Tuning a minibinder against an Acidobacteriota protein

The target is a putative restriction endonuclease domain-containing protein from unclassified Acidobacteriota. The site is an exposed beta strand and its neighboring loops, where hydrophobic side chains lie among charged ones.

Target sequence: MSARRRGWGPMKLTVDEYFLMPESVRPMELVWGRVREPPSPRYGHQSVVTHLAALLDQHVRQHDLGKVCVAPMDVVLDTQAALVVQPDIVFVATPHLARIRDRVWGAPDLVVEVVSRGTAKRDRTTKLGWYADYGVSECWVVDPVYHFVEVVDLQRQPPVWVRYEGDLAVRSRVLPQWDAPAAAIFS

Starting minibinder, 67 residues: MKLDLNFGKVTSVMVIVLKNPDDPSKIILRVKAEAGGEPQTPDVIVDKKTQDIDDALEKIKDNVLKN

Co-folded model of the target and the binder:
């Protein structure tokens, strides 16, 4: 019989306890009360995040659509179950700006996840499930190696993934005036 | 509230957007359903400016559900 019976399992943190922890130089997430430390991002990942965030921020400011922010930024998806994530980029639409306080409290309207080398597909699929369950409308999955963007409509059942690459314009239901080509994200 | 596409037991749908080499005003939507089986699904040609994904999905729904 394993010594890992439930009564001897690792302790869990509430969201309040998690936010009282000393600050870390590495990103951390809280998954069902347990601290997770994702791998440190590489330059290729960060370069795409920087460029795409700049394009998104310019677009949402130009059209007065809401606010864009990049990681590290805590997004509290569930205070009771203790789920706190740090997506690479978030967008919160103007009607939902009350969700932005010291952190983001509740689902952003759009989440961008830039694929990291060494990140398992199962981990990305798991996070997309959380985004769908907690009311994120759309997720962009961006591949900095193969230079494609998959726009995932999380308001559909089943979810619909639309892959764009090259000079084809990326389309978004959350950002209906967005028409930049996929290649622009990787320039 | 989620919108049900009525794709049966399909767990996700992938659409690959491709250029139409024969008509630059159109694009090709290559639809793949991820439910274990991978049925042969014909490409859908749509207007490049509208990119009506929902219309494309309705047009191929019977092909997806056959498998």
């Amino acid at each position: 019989m394993s010594a890992r019976r439930r009564g001897w399992g690792p302790m869990k943190l509430t969201v309040d306890e998690y936010f009282l922890m000393p600050e870390s130089v590495r990103p951390m997430e809280l998954v069902w009360g347990r601290v997770r430390e994702p791998p440190s991002p590489r330059y290729g990942h960060q370069s795409v995040v920087t460029h795409l965030a700049a394009l998104l921020d310019q677009h949402v400011r130009q059209h007065d659509l809401g606010k864009v922010c990049v990681a590290p930024m805590d997004v509290v998806l569930d205070t009771q179950a203790a789920l706190v994530v740090q997506p690479d980029i978030v967008f919160v639409a103007t009607p939902h700006l009350a969700r932005i306080r010291d952190r983001v409290w509740g689902a952003p309207d759009l989440v961008v996840e830039v694929v990291s080398r060494g990140t398992a597909k199962r981990d990305r699929t798991t996070k997309l499930g959380w985004y769908a369950d907690y009311g994120v409308s759309e997720c962009w999955v961006v591949d900095p190696v193969y230079h494609f963007v998959e726009v995932v409509d999380l308001q559909r059942q089943p979810p619909v993934w639309v892959r764009y690459e090259g000079d084809l314009a990326v389309r978004s239901r959350v950002l209906p005036q967005w028409d930049a080509p996929a290649a622009a994200i990787f320039s | 509230m989620k919108l049900d596409l009525n794709f049966g037991k399909v767990t996700s749908v992938m659409v690959i957007v491709l250029k139409n080499p024969d008509d630059p005003s159109k694009i090709i939507l290559r639809v793949k359903a991820e439910a274990g089986g991978e049925p042969q699904t014909p490409d859908v040609i749509v207007d490049k400016k509208t990119q009506d994904i929902d219309d494309a999905l309705e047009k191929i729904k019977d092909n997806v559900l056959k498998n």

Every structure and binding effect here is computed, and none is measured.

In the starting model, the binder's first strand pairs with the target, with backbone hydrogen bonds from binder V13, V15 and V17 to target P159, W161 and R163. The binder's helix and loops add further contacts. Each step mutates the best design so far, called the parent, and is compared with it.

Binder M14, on the first strand, rests against target W161. What is the predicted binding outcome of M14F?

Result: A reduction, so the parent stays. Phenylalanine still meets W161, but the binder shifts, gaining some contacts while its N-terminal loop loses hydrogen bonds. The rigid ring may be hard to fit in the original pose.

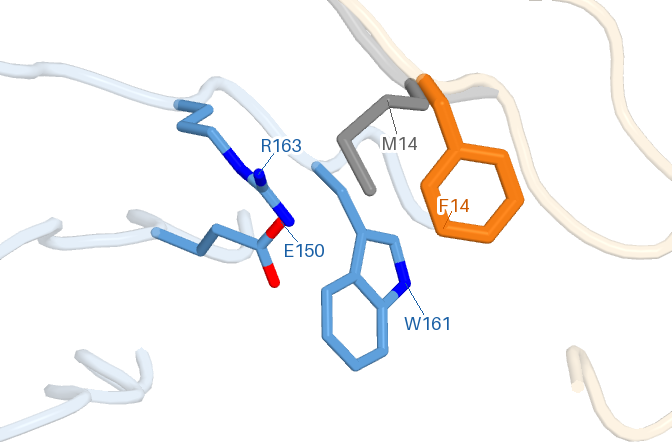
M14F beside target E150, W161 and R163, with the old side chain gray, the new one orange and target residues blue. Throughout, dashed lines are the polar contacts of just the one model drawn; some don't hold up in repeat predictions, and the text doesn't count them.

Further along the strand, binder V17 pairs with the backbone of target R163 and touches Y164 and L168. What does V17F do to the interaction?

Result: It loosens the modelled interaction greatly. The ring keeps those side-chain contacts and reaches target V162, but the backbone bond to R163 disappears. The extra bulk probably pries the strands apart.

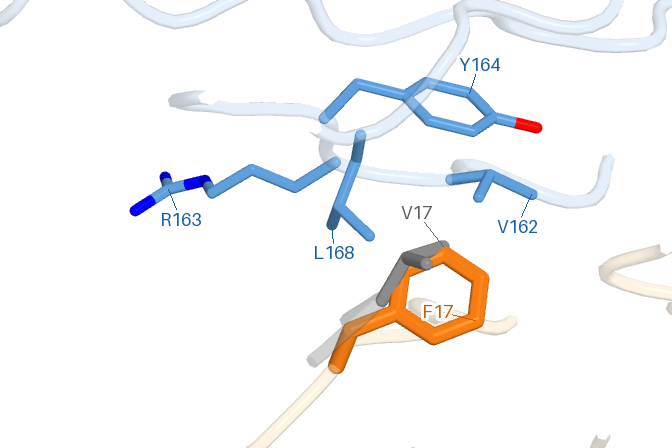
V17F with target V162, R163, Y164 and L168.

Binder F7 sits in a loop against target P158. What happens to binding with F7L?

Result: Predicted binding increases, and this becomes the parent. Leucine has no lasting target contact. The pose shifts, giving up N-terminal hydrogen bonds while binder L57 meets target V162 and binder T50 and D54 engage target R171. The benefit may come from this reseating.

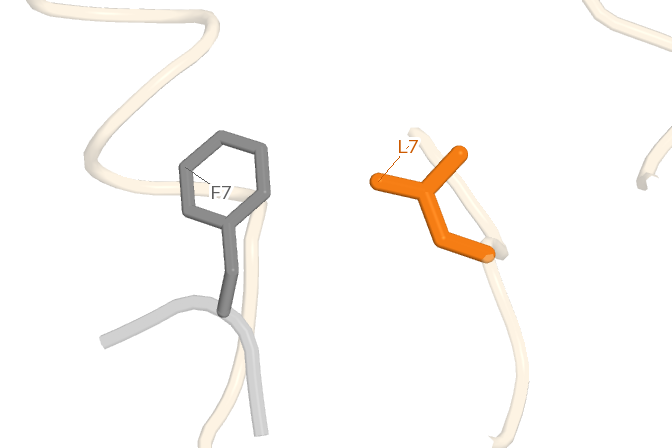
F7L, with the old binder laid onto the new pose and no target residue close enough to draw.

On the helix, binder K59 makes no stable contact with the target. Does K59E make the binder less sticky?

Result: No, it is predicted to be about equally sticky, and the parent stays. Glutamate also keeps clear of the target, which likely explains why reversing the charge matters little.

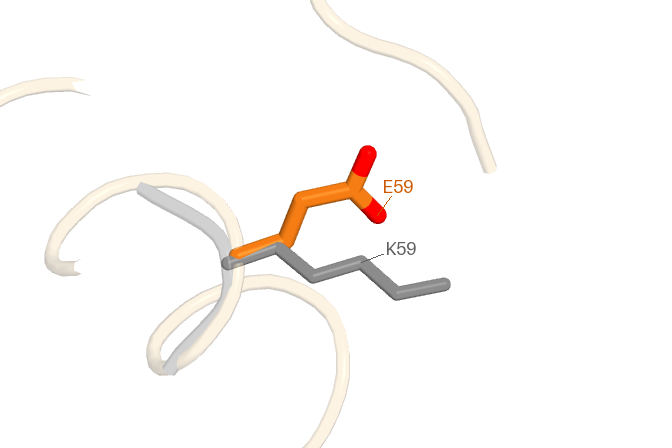
K59E, with no target residue close enough to draw.

In the current parent, binder M14 touches both E150 and W161 of the target. Is binding preserved, improved or reduced following M14E?

Result: Sharply reduced, in the prediction. The W161 contact goes, the new carboxylate lies near E150, and the pose shifts. Trading a hydrophobic contact for repulsion between negative charges is a plausible cause.

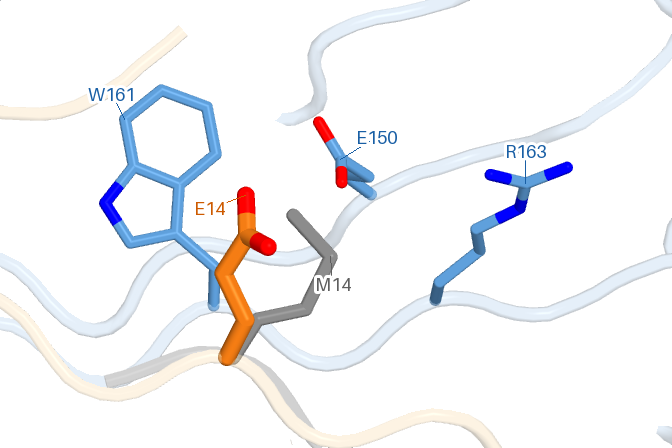
M14E with target E150, W161 and R163.

Binder T50, in the loop before the helix, leans on target R171. Will the target be bound less tightly after T50E?

Result: Yes, far less tightly in the model. Glutamate could in principle pair with arginine, but here it only grazes R171. The binder moves, its D54 swaps R171 for target R156 and R173, and its E58 loses a salt bridge to R173. The added charge seems to upset an existing network.

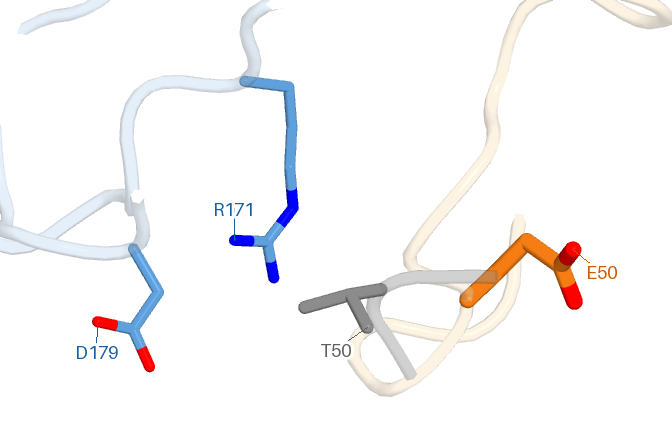
T50E with target R171 and D179.

Binder L57 reaches from the helix to target V162. What is the binding outcome of L57N?

Result: A large predicted reduction. The variant cannot be placed reliably on the target, so its contacts are unknown. A shorter, polar side chain presumably makes a poor partner for the hydrophobic valine.

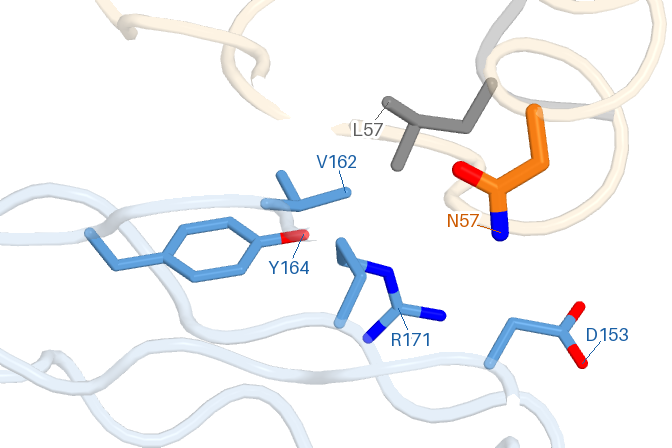
L57N laid onto the parent's pose, with target D153, V162, Y164 and R171.

Also on the helix, binder D54 forms a salt bridge with target R171. What does D54H do to the interaction?

Result: It tightens the predicted interaction, and joins F7L in the parent. Histidine lies against R171 without the salt bridge. Elsewhere, binder V13 and L65 gain contacts with target V160 and P158 respectively, while binder V64 leaves both and V13 loses a backbone bond. Either the ring contact or these adjustments could be responsible.

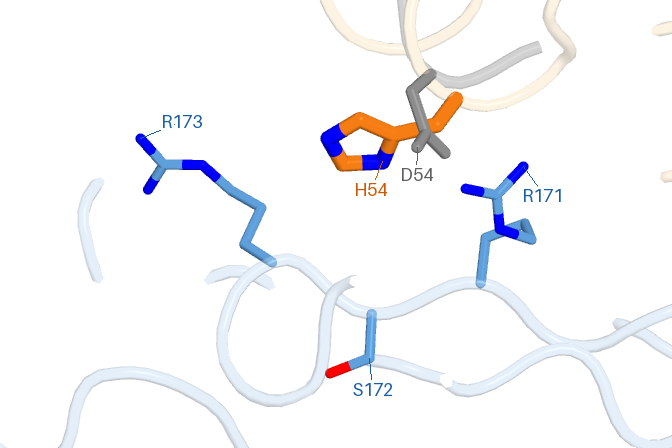
D54H with target R171, S172 and R173.

Its helix neighbor D55 has no regular partner on the target. What happens to binding with D55E?

Result: Computed binding stays about where it was, and the mutation is not kept. The longer side chain carries the same charge and still finds no partner.

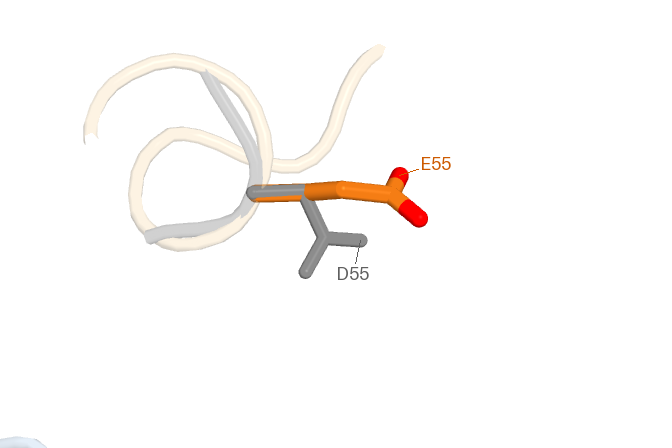
D55E, with no target residue near enough to show.

Back on the strand, binder M14 now contacts only target W161. Is binding preserved, improved or reduced following M14L?

Result: Greatly reduced, by prediction. Leucine keeps W161 and adds target R163, so the local contacts do not explain the loss. Farther away, binder L65 lets go of target R156 and P158 as binder V64 moves in, which may contribute.

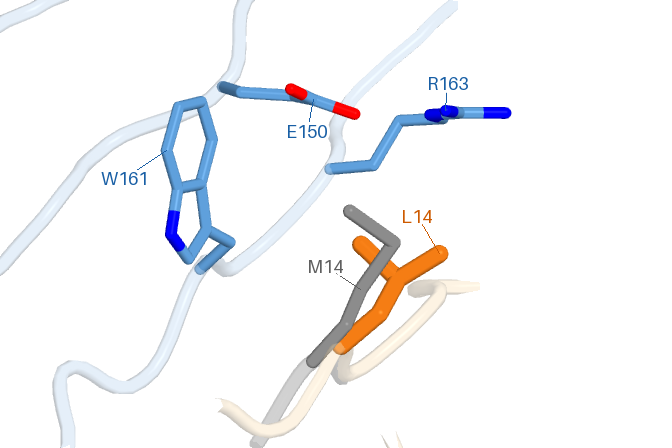
M14L with target E150, W161 and R163.

Binder K61, on the helix, lies along target R156 and V160 and makes a salt bridge with D153. Will the target be bound less tightly after K61Y?

Result: Yes, much weaker binding is expected. Tyrosine retains R156 and V160 and hydrogen bonds to the backbone of target Q157, but loses D153. That suggests the charge pair is worth more than the new bond.

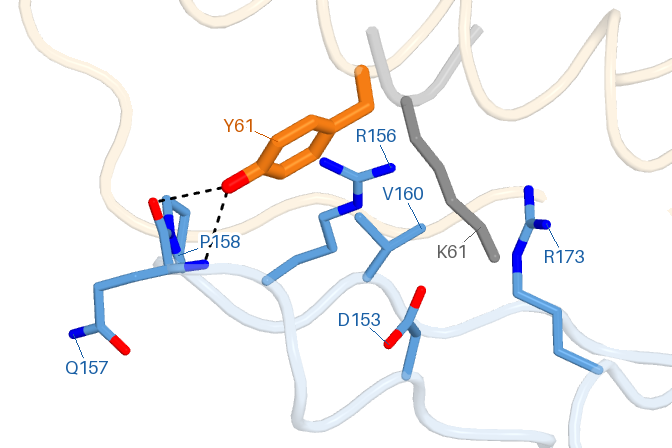
K61Y with target D153, R156, Q157 and V160.

Binder L57 still sits against target V162. What is the binding outcome of L57T?

Result: A reduction in predicted binding. Threonine hardly reaches V162. Together with the asparagine variant, this suggests the helix needs a nonpolar side chain long enough to span the gap.

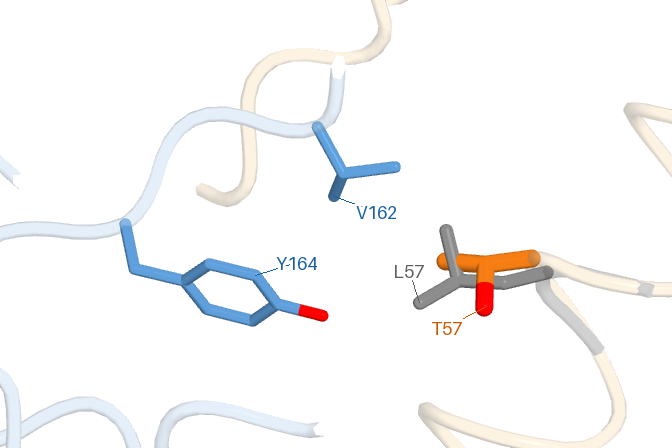
L57T with target V162 and Y164.

Near the end of the helix, binder L65 touches target loop residues R156 and P158. What does L65V do to the interaction?

Result: It loosens the computed interaction considerably. Valine loses R156 and only brushes P158, although binder V64 picks up P158. Shorter reach is the likely problem, and valine also tends to suit helices less well than leucine.

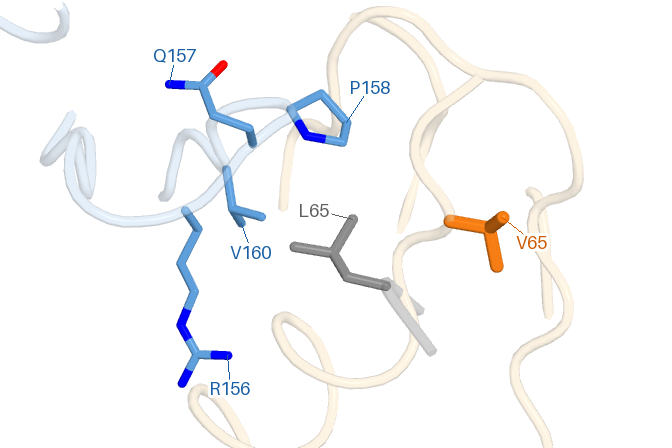
L65V with target R156, Q157, P158 and V160.

In the middle of the paired strand, binder V15 bonds to the backbone of target W161 and R163 and touches V162. What happens to binding with V15I?

Result: Predicted binding holds roughly steady, and the parent keeps valine. Isoleucine preserves those contacts and adds target V160. There appears to be room for another methyl group, but little reward for it.

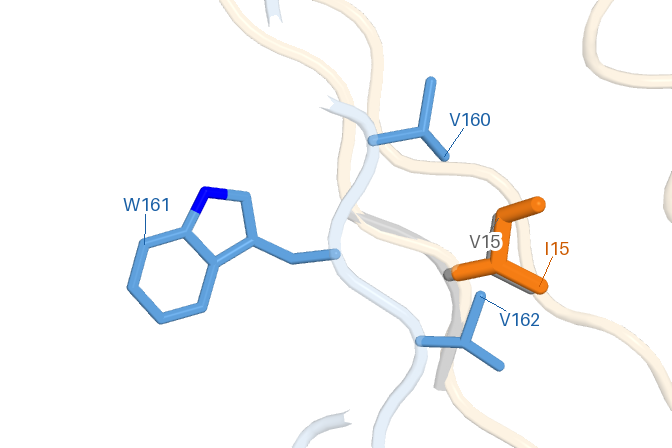
V15I with target V160, W161 and V162.

This step combines M14L, P42A and H54D. Binder M14 touches target W161, binder P42 on the third strand has no steady partner on the target, and binder H54 rests against target R171. Does the combination make the binder less sticky?

Result: No, it is predicted to be stickier, and all three mutations carry forward. L14 contacts target W161 and R163, D54 restores the salt bridge to R171, and A42 stays off the interface. Since M14L alone hurts this same parent and H54D undoes an earlier gain, the effects seem to depend on one another. Replacing proline might ease the binder's own strand geometry, but the contacts do not show this, and no single mutation can take the credit.

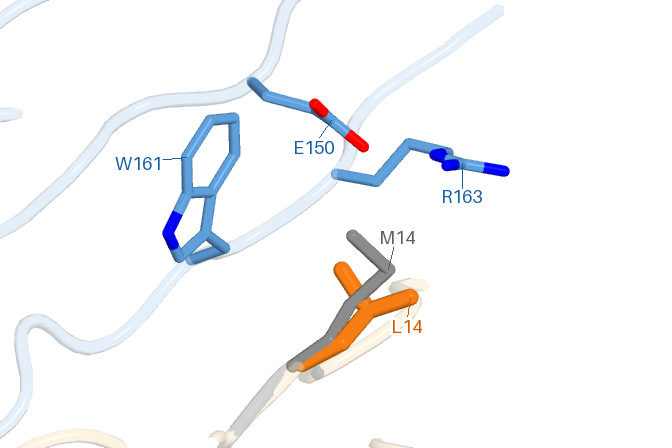
M14L, from the combined step, with target E150, W161 and R163.

The new parent's L14 lies against target W161 and R163. Is binding preserved, improved or reduced following L14H?

Result: Approximately preserved in the model, and leucine stays. Histidine keeps W161 and drops R163, suggesting that the side-chain contact with R163 is dispensable in this setting.

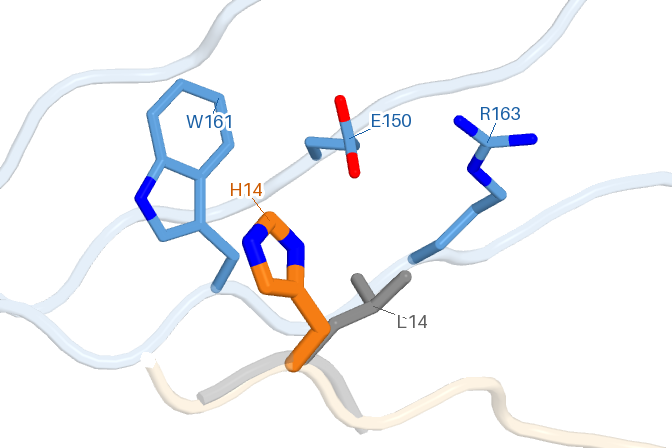
L14H with target E150, W161 and R163.

The best design overall carries F7L, M14L and P42A, with position 54 back at its original aspartate. Its predicted binding is far better than that of the start, and its interface is modelled with confidence.

Final sequence: MKLDLNLGKVTSVLVIVLKNPDDPSKIILRVKAEAGGEPQTADVIVDKKTQDIDDALEKIKDNVLKN

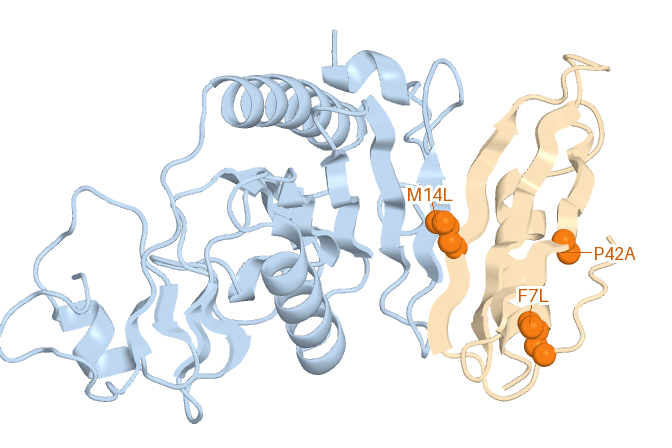
The final complex, with the target pale blue, the binder pale orange and side chains that differ from the start as orange spheres.

For this target, the predictions favor a binder strand whose V13, V15 and V17 pair with the backbone of target W161 and R163. Their compact hydrophobic side chains cover target V160, V162, Y164 and L168, while binder K19 pairs with target D167. Isoleucine is tolerated at binder position 15, but phenylalanine at 17 is disfavored. Position 14 faces target W161 and depends on context: phenylalanine, glutamate and leucine each do worse than methionine as single mutations, yet leucine and histidine serve about equally in the final background.

Along the binder's helix, the predictions favor leucine's reach at 57 for target V162 and at 65 for target R156 and P158, with lysine at 61 for target D153. Either aspartate or histidine at 54 can engage target R171, depending on the rest of the sequence. The changes to avoid are shortening those leucines, giving up the lysine's salt bridge, and putting glutamate at binder position 14 or 50. Leucine is preferred over phenylalanine at loop position 7 despite giving up a contact there, so a mutation is best judged by how the whole binder settles on the target.